Scientist: The target is a glycosyltransferase from Escherichia coli.

Target sequence: MGFDNDSKIVLGLGRFVDVKNFEHLIKCVPYLPCDYKVVLVGGGDNLTVYKKIIGELNLINRVFIFESTLEPEKFYQIADVFCLTSTYEPFGQVLIEASFCGLNIVAFDSDLKGIDTATNSIFIHDCDFYFPVSSFELSDFAKEIINAVTCNRSSLCQNEFNKQYNWKALIERLSID

Starting minibinder: SLTPEETPKKMVEALLAFIEFQIVIDDAIEKASGEDKEKLEKIKKDKLKKFFETLDEILENSQ

Predicted complex (target, then binder):
């Protein structure tokens, strides 16, 4: 089994707890092209549940887990797209970090019923690197992942966004974890 | 010395190599027991550490 250098790396990062909702990201994988690989970085109570879902869906060659005791900022540099499946995310630090690393971002639209996240507050004013998903359908989330990986975009919006944040300080806070 | 374009490609290559190993070693760990399982788990842990060391080297050599 040789993975092609053309693989697309989809990153989820955070604690493995219900509100991060990584189950949704894992379940999206059957809707993604076969060269897409999901990398989950974190740890927590739901690890066993995620491994069970990965096995049941035959995704051992598509979804890979790295425990959070390591240096997570390196994964932002590896990834092609960052996904936030959180249903509760009041601060959104990982979204800011992913943006500083130049990643397109897929997340539930914070106006969607049942979502309490900061995404629309962080990414206002024509952020062409932010790809909101306005439904809980797996295929809709997967479609936006594909759009984010393949879409040409202007870096101007992301450069202006990044100028407003001290991302070196944010990276230092990550390494405390 | 690696260029900004080469650095991400090298890091992805290192990741892909490790996850290919992880598939094989995890299957072996699942089938093993006792002392053999503990030895395999240590080998996996050592390889994971080397993966992160490789990423450090790639980043250190970037421009």
């Amino acid at each position: 089994m040789g993975f092609d250098n053309d693989s697309k790396i989809v990153l989820g990062l955070g604690r493995f707890v219900d509100v991060k909702n990584f189950e949704h990201l894992i379940k999206c994988v059957p809707y993604l092209p076969c060269d897409y690989k999901v990398v989950l970085v974190g740890g927590g109570d739901n690890l066993t549940v995620y491994k069970k879902i990965i096995g049941e869906l035959n995704l051992i060659n598509r979804v890979f887990i790295f425990e959070s005791t390591l240096e997570p900022e390196k994964f932002y540099q590896i990834a092609d797209v960052f996904c936030l499946t959180s249903t509760y995310e009041p601060f959104g630090q990982v979204l800011i970090e992913a943006s500083f690393c130049g990643l397109n971002i897929v997340a539930f639209d914070s106006d969607l019923k049942g979502i309490d996240t900061a995404t629309n507050s962080i990414f206002i004013h024509d952020c062409d690197f932010y790809f909101p998903v306005s439904s809980f359908e797996l295929s809709d989330f997967a479609k936006e992942i594909i759009n984010a990986v393949t879409c040409n975009r202007s870096s101007l919006c992301q450069n202006e966004f990044n100028k407003q944040y001290n991302w070196k300080a944010l990276i230092e806070r990550l390494s405390i974890d | 010395s690696l260029t900004p374009e080469e650095t991400p490609k090298k890091m992805v290559e290192a990741l892909l190599a490790f996850i290919e190993f992880q598939i094989v070693i995890d299957d072996a760990i699942e089938k093993a027991s006792g002392e053999d399982k503990e030895k395999l788990e240590k080998i996996k842990k050592d390889k994971l550490k080397k993966f992160f060391e490789t990423l450090d080297e790639i980043l250190e050599n970037s421009q």

The structures and every change in binding we discuss are computed, with none confirmed by measurement.

Would E20R+K44G+F52L+E57K leave the binder binding any differently from the starting design, our first template?

Colleague: Yes, it is predicted to bind more weakly. The replacements span both binder helices, but neither design docks convincingly, so contacts cannot explain the difference.

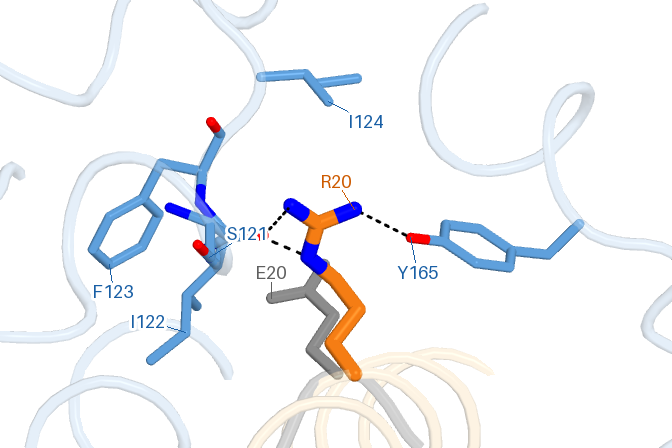
E20R near target Phe123 and Tyr165, with the old binder laid onto the new pose; in close-ups, old side chains are gray, new ones orange and target residues blue. Each close-up shows one of several predicted models, with close polar atoms joined by dashes; the description keeps to bonds found in a majority of the models.

Scientist: How does I23Y alter the interaction?

Colleague: The predicted interaction is diminished. Helix 1 gains a bulky aromatic side chain, but the binder's placement stays uncertain, leaving the cause unclear.

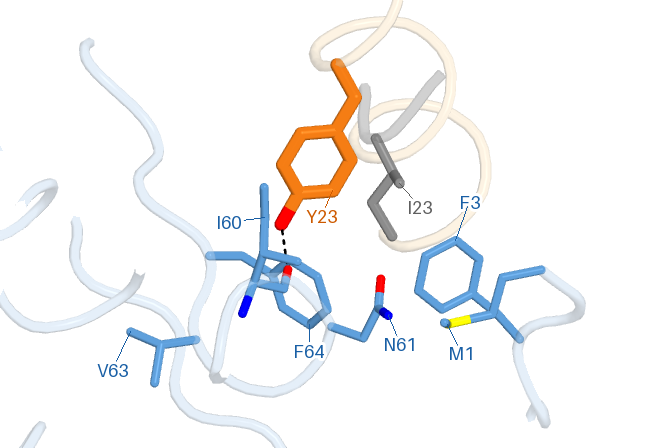
I23Y with target Phe3, Asn61 and Phe64.

Scientist: Would M11A+V12L+L15F+L16N strengthen the grip?

Colleague: No, the modelled grip weakens. This reworks a hydrophobic stretch of helix 1, again with no dependable pose to interpret. We keep the starting template.

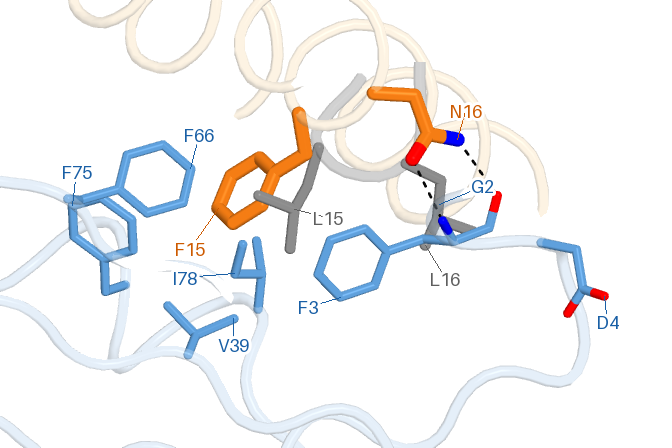
L15F and L16N with target Phe3, Phe66 and Ile78.

Scientist: Would the P8R mutant outcompete the template?

Colleague: Yes, by a wide predicted margin, and a credible pose appears. Arg8, in helix 1, forms a salt bridge with target Asp80 and a hydrogen bond to the backbone of target Ile78. Proline can do neither, so the arginine probably anchors the binder. This becomes the template.

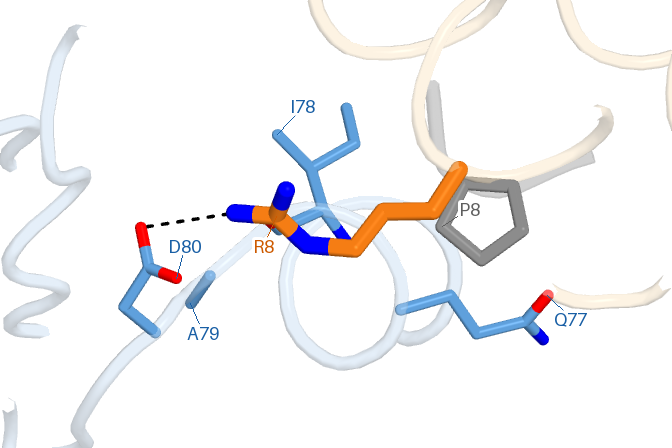
P8R with target Ile78 and Asp80.

Scientist: Were the binder to carry E13Q+L16Y+F18L+F51M, how would it fare?

Colleague: Far worse, the predictions say, with no reliable docking. In the template, Glu13 touches target Asn5, Leu16 rests on target Phe3 and Ser7, and Phe18 and Phe51 both meet target Phe66. Removing those two rings could be costly, but no replacement can be blamed separately.

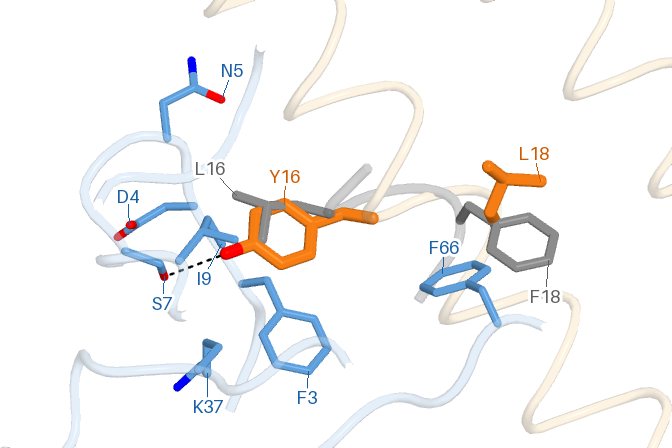
L16Y and F18L with target Phe3, Ser7 and Phe66.

Scientist: Does F51W gain or lose affinity?

Colleague: It loses predicted affinity. Trp51, in helix 2, keeps the contact with target Phe66 and extends to Phe75 and Ile78, while binder Phe52 picks up target Lys74. The added contacts don't explain the loss; perhaps the larger ring fits less comfortably.

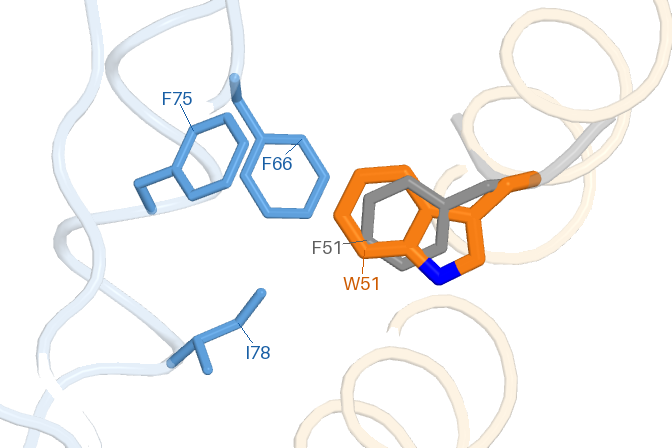
F51W with target Phe66, Phe75 and Ile78.

Scientist: Would F51K make any difference to binding?

Colleague: Yes, binding is expected to be far weaker, and the pose becomes uncertain. Lysine puts a charge where Phe51 lies against target Phe66. Taken with the tryptophan, this suggests the site prefers a nonpolar side chain of about phenylalanine's size.

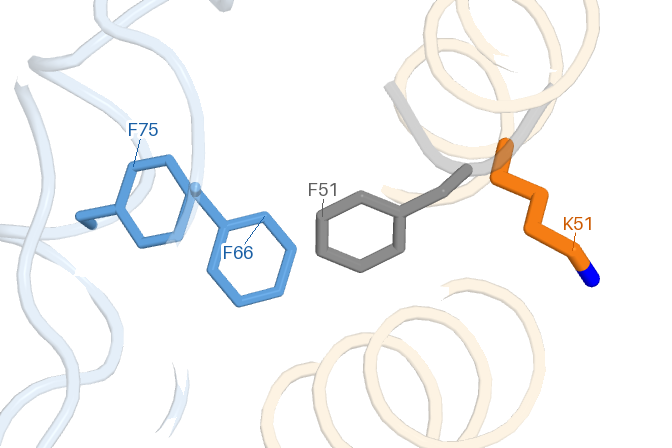
F51K with target Phe66 and Phe75.

Scientist: What does L15Q do to the interaction?

Colleague: It is greatly diminished in the model, which no longer places the binder securely. Leu15 sits against target Ile9 and Phe66, both on strands. Glutamine's amide would probably give up water there without finding hydrogen-bond partners.

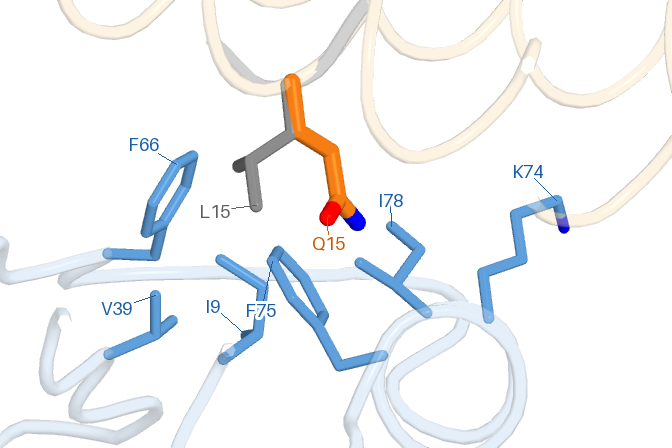
L15Q, laid onto the earlier pose, with target Ile9 and Phe66.

Scientist: Would I19M tighten the binder's hold?

Colleague: Yes, it strengthens predicted binding. Ile19 touches target Phe3, Phe64 and Phe66, while Met19 keeps Phe3 and Phe64 but leaves Phe66. The contacts alone don't explain the gain, though a flexible, unbranched chain may settle better among the rings. Met19 joins the template.

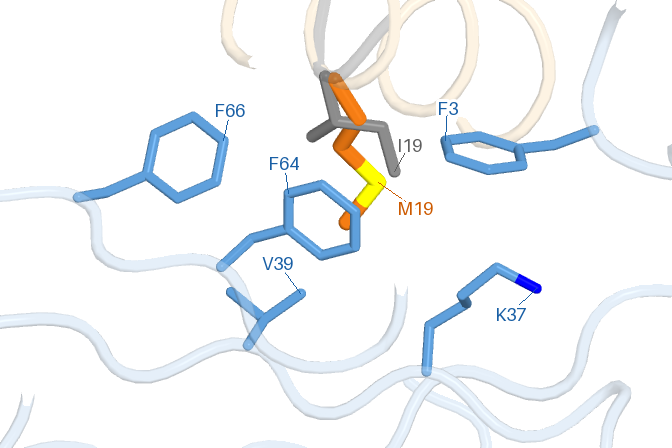
I19M with target Phe3, Phe64 and Phe66.

Scientist: Would R8I+E20D+F52L+D56E beat the template for the target?

Colleague: No, it is predicted to lose badly, with no trustworthy pose. Isoleucine cannot reproduce Arg8's bonds to target Asp80 and the Ile78 backbone, making it a likely cause. However, the replacements also disturb Glu20 at target Phe3, Phe52 at target Phe75, and Asp56's salt bridge with target Lys74.

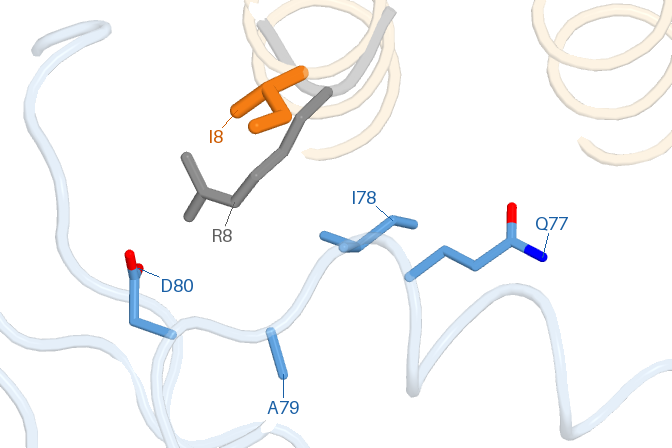
R8I, laid onto the earlier pose, with target Ile78 and Asp80.

Scientist: How would a binder carrying V12R+Q22S+I23V+F52Y fare?

Colleague: Likely better, according to the predictions. Val12 only grazes the target, whereas Arg12 forms a salt bridge with target Asp80, lies against Ile78, and hydrogen-bonds to the backbone of Asn5, Ser7 and Ile78. Ser22 stays marginal, Val23 still meets target Phe3, Asn61 and Phe64, and Tyr52 still meets target Phe75.

Elsewhere, binder Leu15 gains target Ile78, and binder Glu20 loses its hydrogen bond to the target Phe3 backbone. Arg12 looks the likeliest contributor, but this mutant doesn't isolate it. All four replacements enter the template.

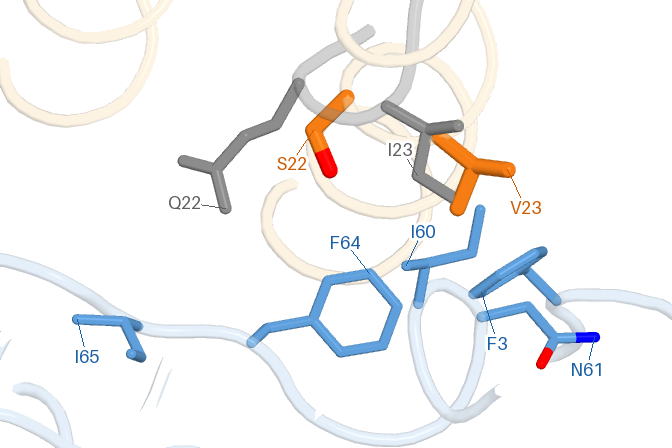
I23V and Q22S with target Phe3, Asn61 and Phe64.

Scientist: Does L59E raise or lower affinity?

Colleague: Neither; predicted affinity is about unchanged. Glu59, in helix 2, keeps leucine's contact with target Lys74 and adds a salt bridge to it, while binder Leu15 loses target Ile78. These may offset each other, or the charge pair may barely repay the cost of shedding water. Leu59 stays.

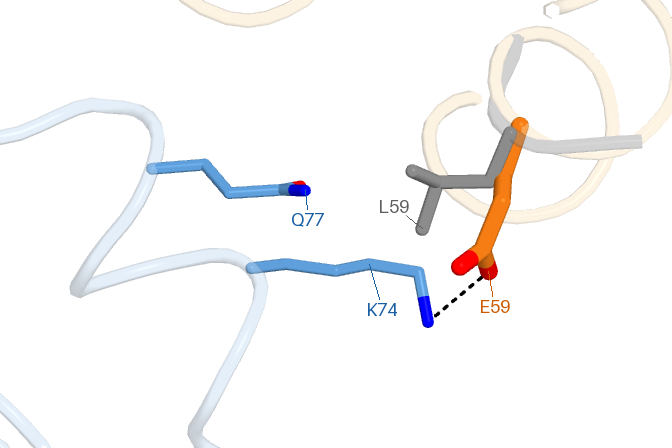
L59E with target Lys74 and Gln77.

Scientist: Would L16W bind any differently from the template?

Colleague: Yes, more weakly in the model. Leu16 lies against target Phe3 and Asp4, whereas Trp16 meets Asp4 and Ser7. Trading an aromatic partner for a polar one probably makes poor use of the large ring.

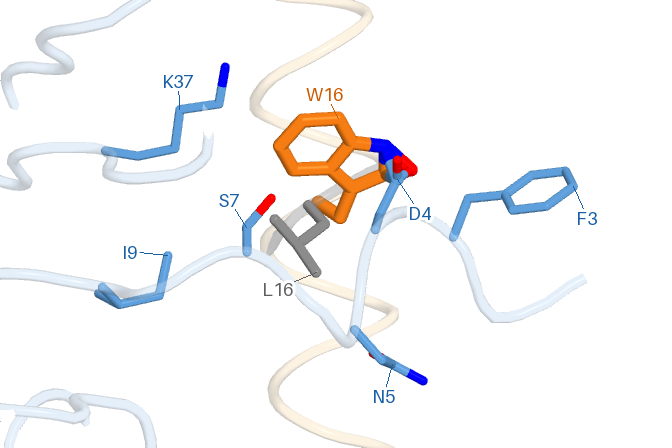
L16W with target Phe3, Asp4 and Ser7.

Scientist: How does M11L+L16M+M19Y+Y52R affect the interaction?

Colleague: The computed interaction is much diminished, and the binder shifts. Leu11 trades target Lys74 for Gln77, and Met16 leaves target Asp4 for Gly2 and Phe64. Tyr19 loses methionine's contacts with target Phe3, Ile9 and Lys37, and Arg52 leaves target Phe75 for Thr69.

Binder Arg8 also loses the backbone hydrogen bonds it makes in the template, now to target Gln77 and Ala79. The shift seems to spoil the fit broadly, with no single culprit.

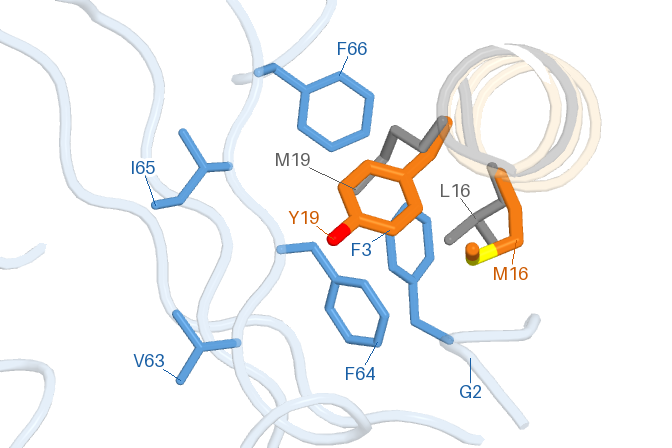
M19Y and L16M with target Phe3, Phe64 and Phe66, the old binder laid onto the new pose.

Scientist: Would R8Y+E13Q+L48F+Y52T strengthen the grip?

Colleague: No, the predicted grip is far weaker. Tyr8 touches target Ile78 and hydrogen-bonds to Asp80, but lacks arginine's salt bridge and backbone bonds. Gln13 loses the hydrogen bond to target Asn5, and Thr52 no longer reaches target Phe75. Phe48 meets target Phe66 as leucine does. The losses may well add up.

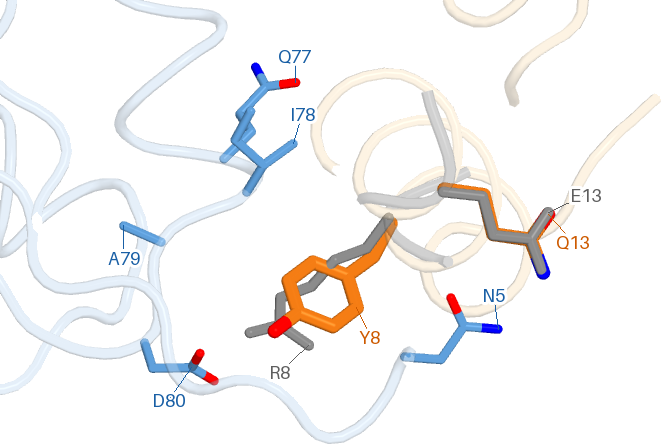
R8Y and E13Q with target Asn5, Ile78 and Asp80.

Scientist: Would R8M+R12E+L16Q+E20P outcompete the template?

Colleague: No, it is expected to lose heavily, and its docking is uncertain. Both arginines that pair with target Asp80 are gone, and Glu12 could repel that aspartate. Gln16 makes a contact with target Phe3 polar, and Pro20 may distort helix 1. Any of these could contribute.

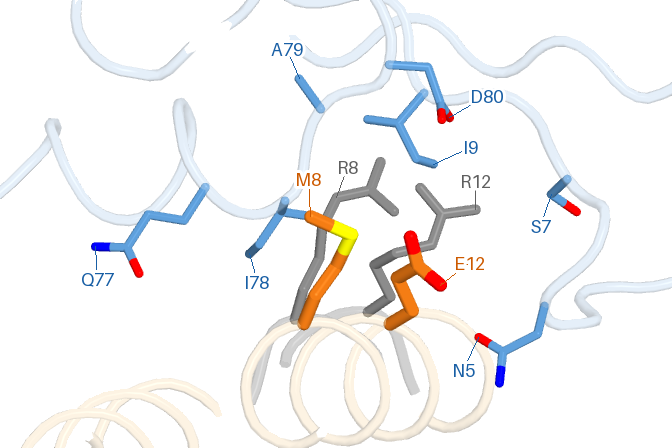
R8M and R12E, laid onto the earlier pose, with target Asn5, Ile78 and Asp80.

Scientist: And how would the binder fare with R12N?

Colleague: Far worse, by prediction. Asn12 makes no lasting contact, so the salt bridge to target Asp80 and the backbone hydrogen bonds vanish. Binder Met11 also loses target Lys74, and binder Val23 loses target Phe3 and Asn61. This single replacement shows that Arg12 matters in the model, probably through both reach and charge.

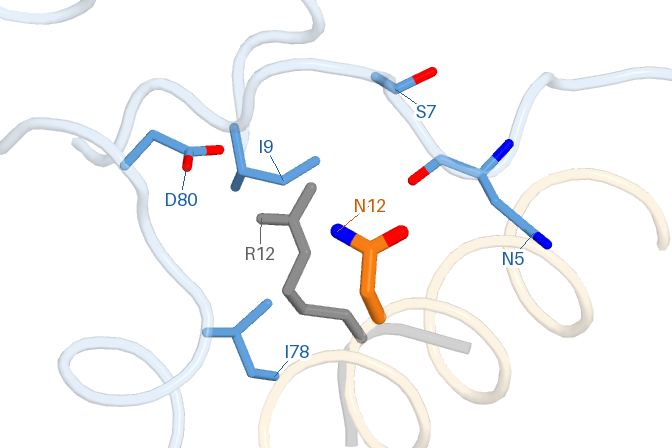
R12N with target Asn5, Ser7, Ile78 and Asp80.

Scientist: Does the E13D mutant gain or lose affinity?

Colleague: Neither; the computed affinity is much the same. The shorter acid still hydrogen-bonds to target Asn5, and binder Met11 losing target Lys74 has little apparent cost. The template keeps Glu13.

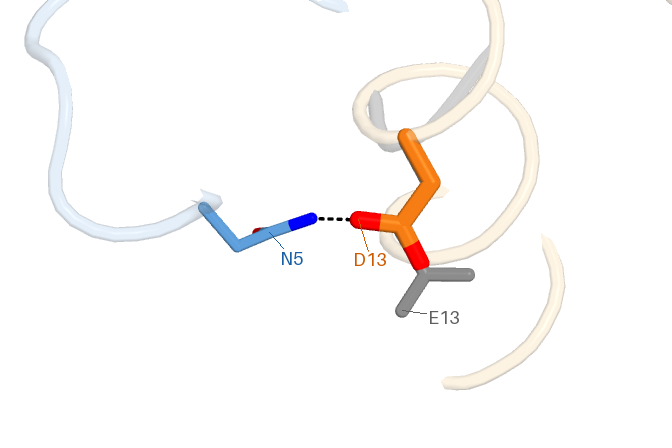
E13D with target Asn5.

Scientist: Would M11Y change how strongly it binds?

Colleague: Yes, it is predicted to bind more weakly. Tyr11 keeps methionine's contacts with target Lys74 and Ile78 and adds Gln77, but binder Leu15 loses target Ile78. The rigid ring may hold its neighbor away from that hydrophobic surface, although L59E loses the same contact without a net penalty.

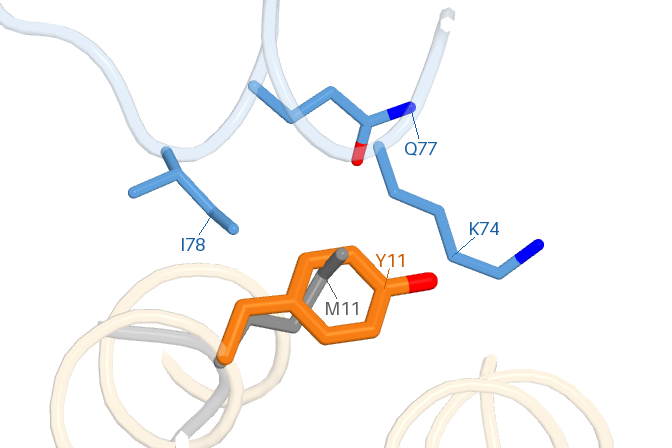
M11Y with target Lys74, Gln77 and Ile78.

Scientist: Which design is best overall?

Colleague: The template carrying P8R+V12R+I19M+Q22S+I23V+F52Y. It is predicted to bind far better than the start, with a confidently modelled interface.

Final sequence: SLTPEETRKKMREALLAFMEFSVVIDDAIEKASGEDKEKLEKIKKDKLKKFYETLDEILENSQ

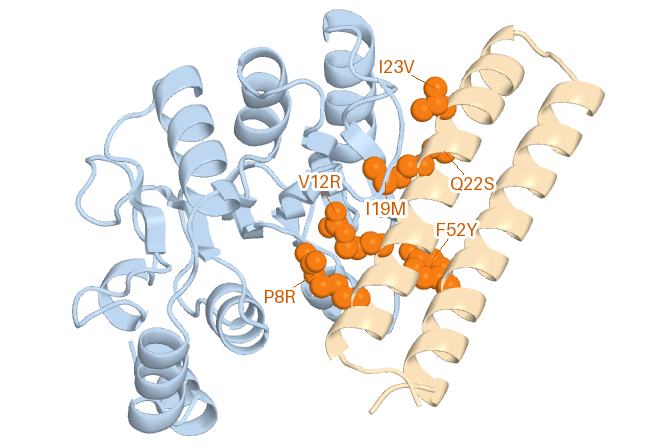
The final complex, with the target pale blue, the binder pale orange and side chains that differ from the start as orange spheres.

Scientist: What does this target want from a binder?

Colleague: The predictions favor arginines at binder positions 8 and 12, which pair with target Asp80 and hydrogen-bond to the nearby backbone. Beside them, they favor a nonpolar face: Leu15 against target Ile9, Phe66 and Ile78, Leu16 against target Phe3, Met19 against target Phe3 and Phe64, and Phe51 against target Phe66. Met11 suits target Lys74 and Ile78.

Binder Phe18, Val23, Leu48 and Tyr52 extend that face, though their individual value is unresolved. There is more freedom at position 13, where either acid serves, and at 59, where leucine and glutamate come out even.

The predictions argue against giving up either arginine, putting glutamine at 15 or lysine at 51, and enlarging to tyrosine at 11 or tryptophan at 16 or 51. They favor side chains that fit the surface over those that simply touch more of it.